The target is a bacterial DUF5615 domain-containing protein.

Target sequence: MKVYLDDDMDSNVLIGLLEKAGHKVVSPRAAGTRGQTDENHLRYAAEQGFVLLTANAVDFIELHQQWMSRRETHHGILIVYRENNPVQDMTLQEIAQAITRVERSGLGLENSYQNLNFWRGGGQA

Starting binder: QLTIEEFDENFEELKKIHRREFERYLSSGGGDSDARRALYEDAERLMRQNYRQAREILLREQQ

The two are predicted to dock like this:
């Protein structure tokens, strides 16, 4: 999968895990988009053919709805809900594994968003 | 491998997280309260729709 990271997801550890799993990853640091607006991040991802990964759920859900009402298109948004609780939140490994599960499922992401938390697994056995 | 049971448990956990996040959002006091509530209702509806769609795919692949 081609994944563009939102600023909040821009982690060298996560980039490494995604690349090791066979994904193509672009960060705001690498793209020169660091600190830009949520809409500029989504526009970059849409123009470059990337699925956007974010933990900023409410803002990107609202932005998604605005784009659909304006008939703008994107390649998908993956949303991670987290509560700043490292015991309960998805780990970076769980996030990378969940992205791989979404890809393998064949779920279409065009002009939609997916709650990545549904796909969590493997970390609690 | 992610089982249907694990997927359903993840949905139950997400519903709790989603409720807590939007309770904080709705109680923030900023902006238009009707607009914030409408966003919450749309997000919940889409979360449930996304769950059903993804669950159907997972079921087909496990058969």

All structures and binding outcomes here are computed predictions, and none has been measured.

Problem: The starting binder is the first template. Its Asn10 (helix 1) hydrogen-bonds to the backbone of target Phe118 and Arg120, and its Leu46 (helix 2) touches target Tyr113. Does p.Asn10Glu/p.Leu46Ala weaken or strengthen binding?

Solution: It greatly weakens predicted binding, so the template stays. Ala46 still reaches target Tyr113, while Glu10 trades the backbone bonds for a salt bridge to target Arg120. That may be a poor exchange, since glutamate's side chain cannot donate hydrogen bonds.

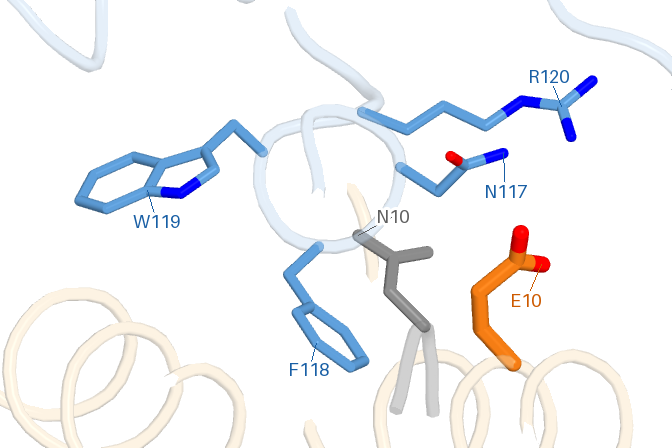
p.Asn10Glu near target Phe118 and Arg120, with the old side chain gray, the new one orange and target residues blue. These views use one predicted model apiece and draw its polar contacts as dashes; the description keeps to bonds found in a majority of the models.

Problem: Binder Leu14 (helix 1) rests against target Tyr81, Asn115, Asn117 and Phe118, and binder Ala54 (helix 2) against target Trp119. Would you call p.Leu14Val/p.Ala54His a gain or a loss?

Solution: Seemingly a wash in the prediction, and the template stands. Val14 keeps leucine's partners. His54 hydrogen-bonds to target Gln114 and Trp119, without evident net benefit.

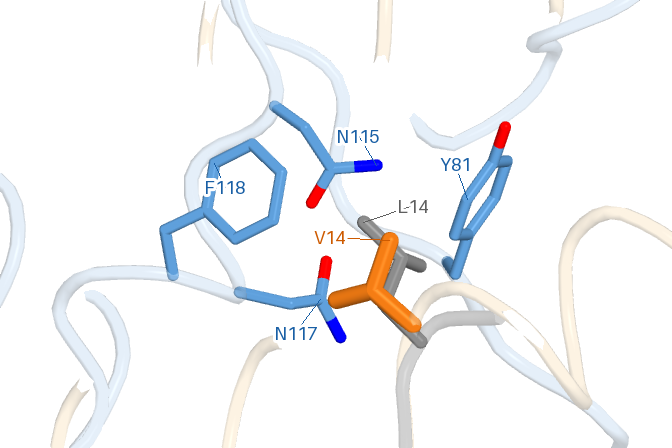
p.Leu14Val with target Tyr81, Asn115, Asn117 and Phe118.

Problem: Binder Tyr25 (helix 1) touches target Val58, and binder Glu61 (helix 2) grazes target Arg104 and Ser105. In which direction does p.Tyr25His/p.Glu61Asp push binding?

Solution: Nowhere; predicted binding stays put, as does the template. His25 still meets target Val58 and Asp61 remains peripheral, so little appears to change.

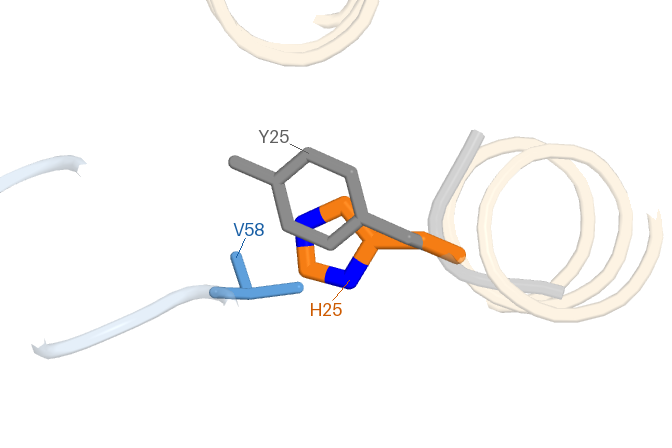
p.Tyr25His beside target Val58.

Problem: At the same positions, facing target Val58, Arg104 and Ser105, does p.Tyr25His/p.Glu61Ile weaken or strengthen binding?

Solution: Neither; predicted binding is steady, and the template remains. Ile61 settles against target Ser105, but this edge seems indifferent to charge or greasiness.

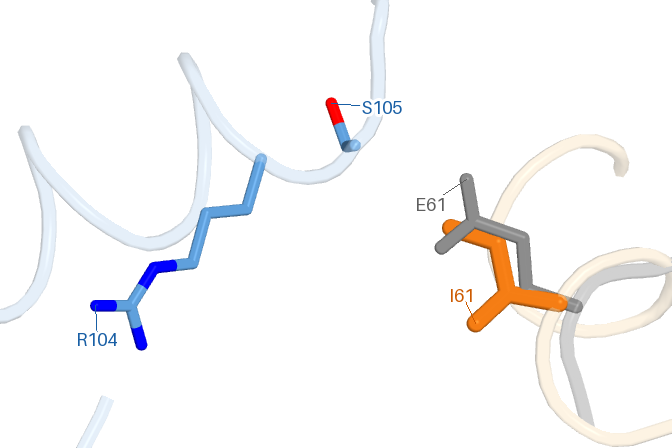
p.Glu61Ile near target Arg104 and Ser105.

Problem: In helix 1, binder Phe11 contacts target Phe118, and binder Arg20 forms a salt bridge with target Glu83. Is p.Phe11Tyr/p.Arg20Ser a gain or a loss?

Solution: Apparently neither in the model, so neither change is kept. Tyr11 preserves the aromatic contact. Ser20 hardly reaches target Glu83, suggesting that this bridge is dispensable.

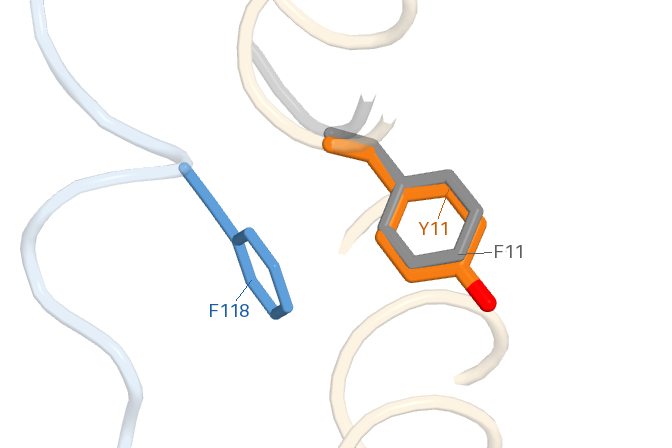
p.Phe11Tyr against target Phe118.

Problem: Binder Phe7 (helix 1) lies against target Phe118 and Trp119, while binder Glu13 (helix 1) and Arg52 (helix 2) have no lasting contacts. Which way does p.Phe7Leu/p.Glu13Asn/p.Arg52Glu push binding?

Solution: Upward, by prediction, and this becomes the template. Leu7 touches only target Phe118, and the other new residues stay unengaged. Binder Asn10 gains a backbone bond to target Asn117, and binder Arg36 bridges to target Asp59 and Glu62. The helices may sit better, but no single change can take the credit.

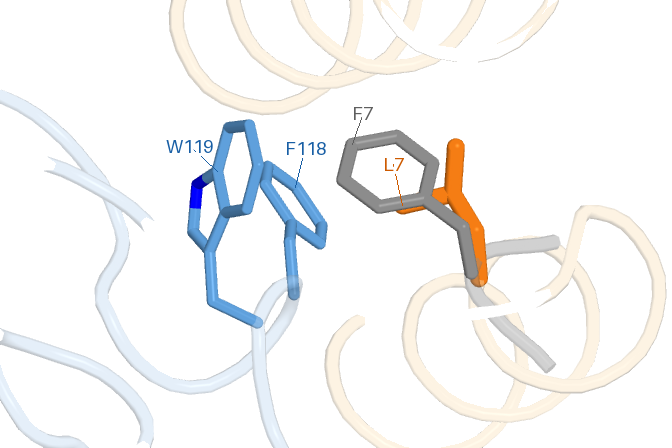
p.Phe7Leu with target Phe118 and Trp119.

Problem: Binder Leu14 sits by target Tyr81 and Phe118, binder Arg20 pairs with target Glu83, and binder Ala43 (helix 2) brushes target Ile61 and Tyr81. Does p.Leu14Val/p.Arg20Glu/p.Ala43Tyr weaken or strengthen binding?

Solution: It weakens predicted binding, and the template stays. Val14 loses target Asn115, Tyr43 meets target Val58 and Ile61, and Glu20 puts negative charge beside target Glu83. Repulsion is plausible, though the bulky tyrosine could also contribute.

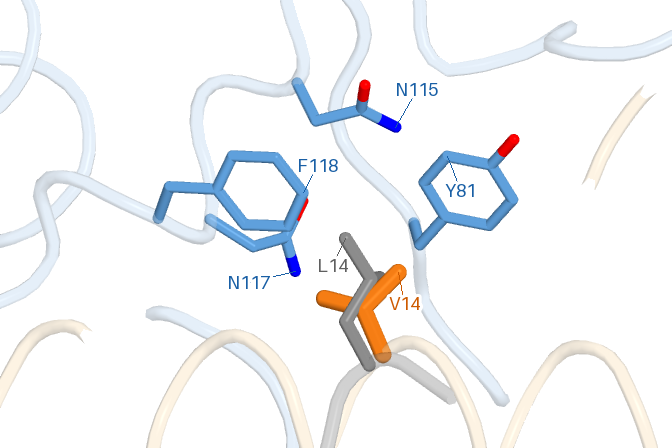
p.Leu14Val among target Tyr81, Asn115, Asn117 and Phe118.

Problem: Binder Ile17 (helix 1) touches target Tyr81 and Glu83, a turn along from Leu14's contact with target Tyr81 and Phe118. Would you judge p.Leu14Met/p.Ile17Ala a gain or a loss?

Solution: Seemingly a loss in the prediction, so both are dropped. The new residues keep the same partners, although binder Arg24 loses its bridge to target Glu83. Flexible methionine and small alanine perhaps fill the space less snugly.

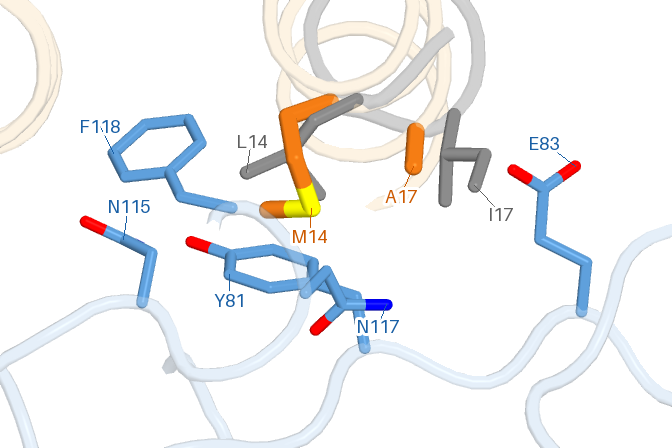
p.Leu14Met/p.Ile17Ala with target Tyr81, Glu83 and Phe118.

Problem: Binder Glu6 (helix 1) hydrogen-bonds to the backbone of target Gly122, and binder Asn50 (helix 2) to target Tyr113's backbone and Asn115. In which direction does p.Glu6Asp/p.Asn50His push binding?

Solution: Nowhere, by prediction, and the template holds. Those bonds vanish, but His50 lies against target Tyr113 and Gln114, which may compensate.

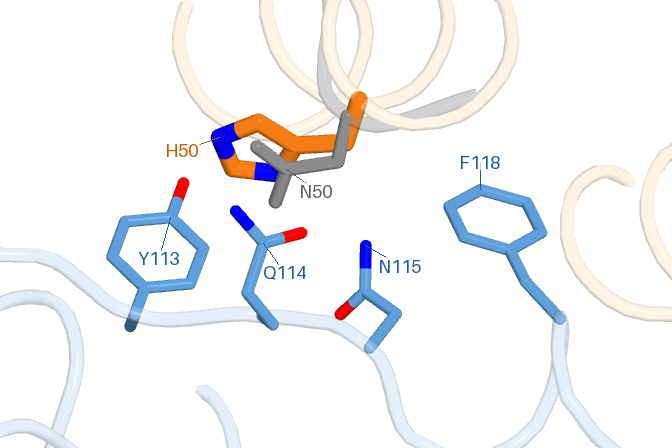
p.Asn50His near target Tyr113, Gln114 and Asn115.

Problem: In helix 2, binder Leu46 now only grazes target Ile61, Gln65 and Asn115, while binder Met47 contacts target Tyr81 and Phe118. Does p.Leu46Ala/p.Met47Leu weaken or strengthen binding?

Solution: Neither; modelled binding is steady, and the template is unchanged. Ala46 meets target Tyr113, and Leu47 retains target Phe118. Binder Arg24 and Arg36 lose their salt bridges, so these seem inessential.

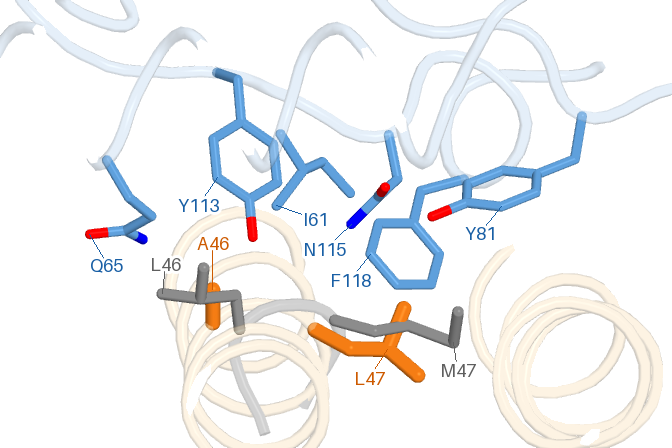
p.Leu46Ala/p.Met47Leu with target Tyr81, Tyr113 and Phe118.

Problem: Binder Leu2, in the N-terminal loop, touches target Trp119, and binder Asp42 (helix 2) hydrogen-bonds to target Gln65. Is p.Leu2Ile/p.Asp42Leu a gain or a loss?

Solution: Seemingly a gain in the prediction, giving a new template. Ile2 contacts target Arg101 and Trp119, and Leu42 covers target Ile61 and Gln65. Binder Gln1 also reaches target Trp119. Burying more nonpolar surface probably helps, at either site or both.

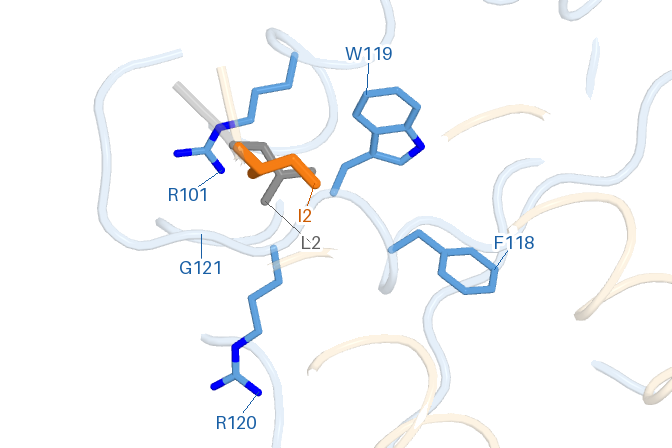
p.Leu2Ile near target Arg101 and Trp119.

Problem: Binder Glu6 bonds to target Gly122, while binder Leu14 and Met47 both touch target Tyr81 and Phe118. Which way does p.Glu6Ala/p.Leu14Met/p.Met47Leu push binding?

Solution: Downward, by prediction, so the template stays. Ala6 loses contact, neither Met14 nor Leu47 reaches target Tyr81, and binder Asn10 releases target Phe118. Loosening this central patch may be the cost.

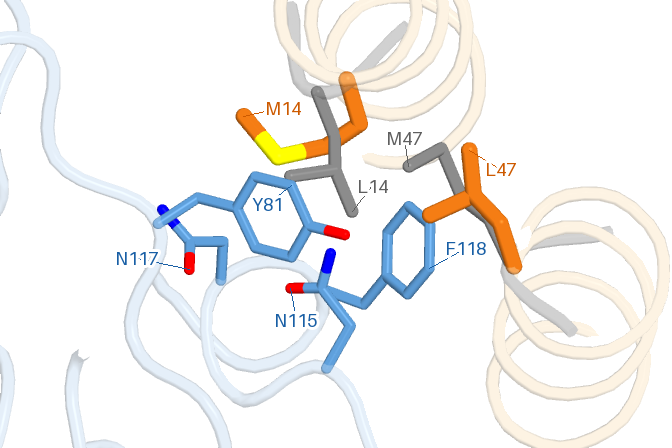
p.Leu14Met/p.Met47Leu with target Tyr81, Asn117 and Phe118.

Problem: Binder Asn10 bonds to the backbone of target Asn117, Phe118 and Arg120, beside Leu14's seat on target Tyr81 and Phe118. Does p.Asn10Glu/p.Leu14Gly weaken or strengthen binding?

Solution: It weakens predicted binding and is set aside. Glu10 swaps its backbone bonds for a bridge to target Arg120, Gly14 makes no lasting contact, and the binder shifts. Glycine likely leaves a gap and destabilizes the helix.

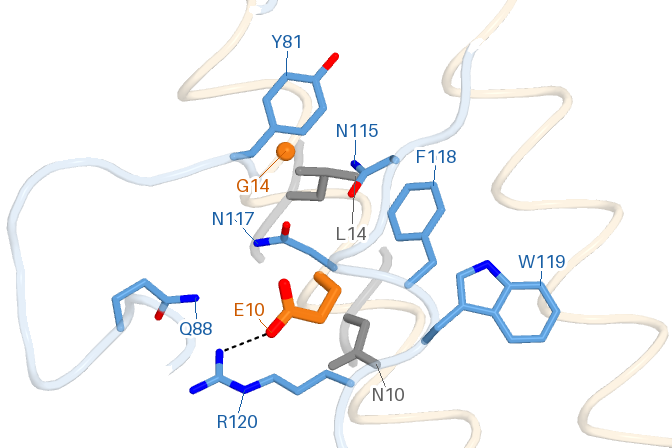
p.Asn10Glu/p.Leu14Gly with target Tyr81, Phe118 and Arg120.

Problem: In helix 2, binder Ala35 has no regular partner, and binder Tyr40 touches target Val58. Would you call p.Ala35Arg/p.Tyr40His a gain or a loss?

Solution: Apparently a wash in the model, and the template stands. Arg35 bridges to target Glu62 while His40 disengages. The effects may cancel, or both may be small.

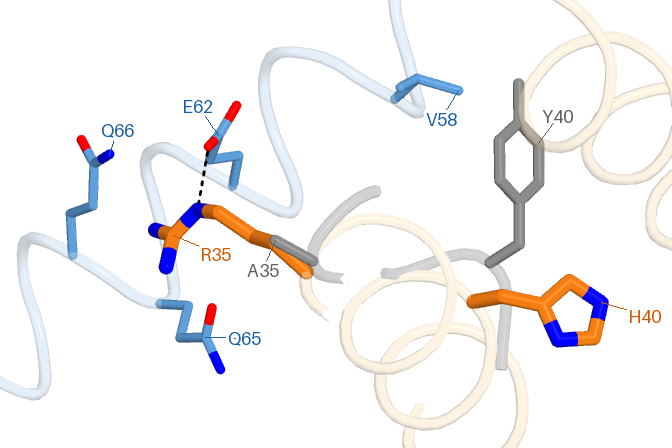
p.Ala35Arg/p.Tyr40His near target Val58 and Glu62.

Problem: Binder Gln1 touches target Arg101 and Trp119, binder Glu21 (helix 1) skims target Val58 and Tyr81, and binder Ala54 meets target Trp119. In which direction does p.Gln1Leu/p.Glu21Gln/p.Ala54Lys push binding?

Solution: Downward, by prediction, so none is kept. Gln21 bonds to target Arg82's backbone and Lys54 reaches target Phe118, but binder Leu1 and Ile2 leave target Arg101 and Trp119. The long lysine may crowd out the N-terminus.

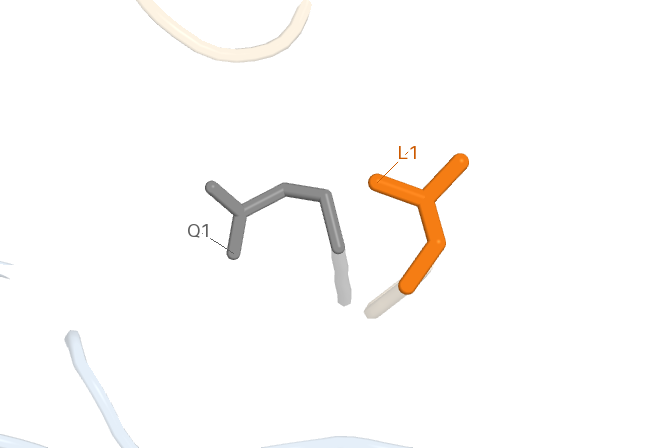
p.Gln1Leu, with the old binder laid onto the new pose and no target residue close enough to draw.

Problem: Binder Asn10 holds the target backbone around Phe118, and binder Ala54 touches target Trp119. Does p.Asn10Glu/p.Ala54Lys weaken or strengthen binding?

Solution: It weakens predicted binding, and the template remains. Glu10 again trades backbone bonds for the bridge to target Arg120, while Lys54 bonds to target Phe118's backbone. Binder Ile2 leaves target Trp119, as it has before with each change, so either could be responsible.

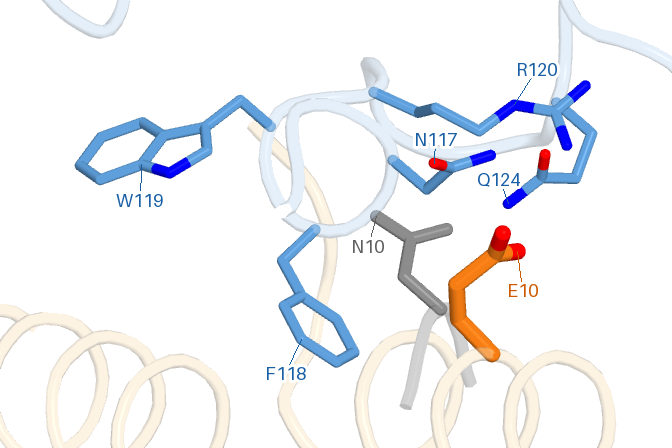
p.Asn10Glu with target Asn117, Phe118 and Arg120.

Problem: Binder Glu9 (helix 1) has no steady partner, binder Leu46 now touches target Ile61, and binder Met47 contacts target Tyr81 and Phe118. Is p.Glu9Arg/p.Leu46Ala/p.Met47Leu a gain or a loss?

Solution: Seemingly neither in the prediction, so the template stays. Arg9 remains unengaged, Ala46 grazes target Tyr113, and Leu47 keeps target Phe118. New contacts from binder Glu21 and Phe22 to target Val58 may offset the lost packing.

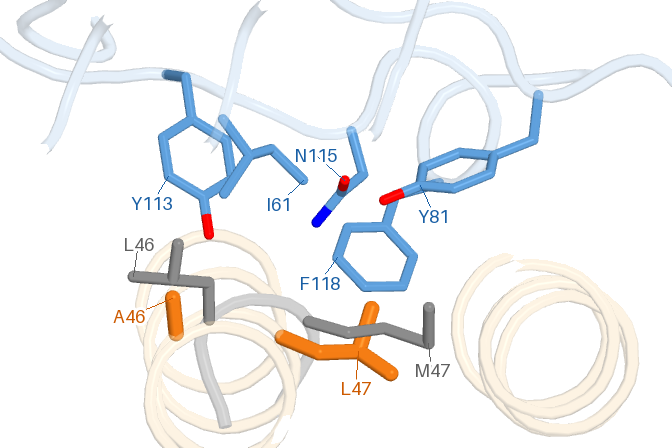
p.Leu46Ala/p.Met47Leu with target Ile61, Tyr81 and Phe118.

The best design, predicted to bind better than the start through a confidently modelled interface, carries p.Leu2Ile/p.Phe7Leu/p.Glu13Asn/p.Asp42Leu/p.Arg52Glu.

Final binder: QITIEELDENFENLKKIHRREFERYLSSGGGDSDARRALYELAERLMRQNYEQAREILLREQQ

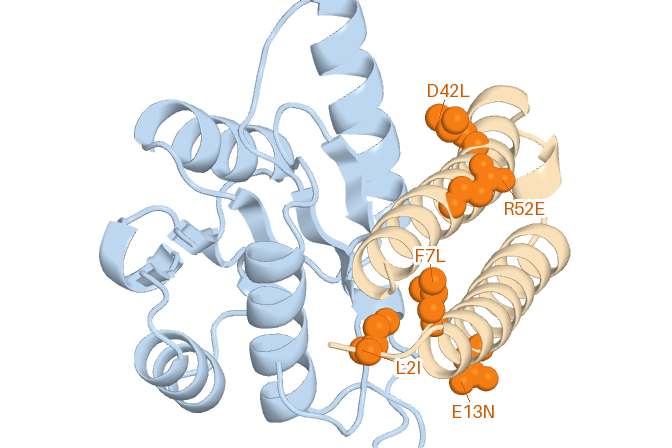
The final complex, with the target pale blue, the binder pale orange and side chains that differ from the start as orange spheres.

The predictions favor nonpolar cover for target Tyr81, Phe118 and Trp119, supplied by binder Ile2, Leu7, Phe11, Leu14, Ile17, Met47, Tyr51 and Ala54. They also favor Asn10, whose amide bonds to the target backbone, and a design with hydrophobic Leu42 against target Ile61. Binder positions 25, 46 and 61 appear tolerant, and individual salt bridges seem optional.

The predictions disfavor designs with glutamate at binder position 10, methionine or glycine at 14, lysine at 54, or an acid at 20 facing target Glu83. Each of these appears only alongside other changes, so its individual cost is an inference.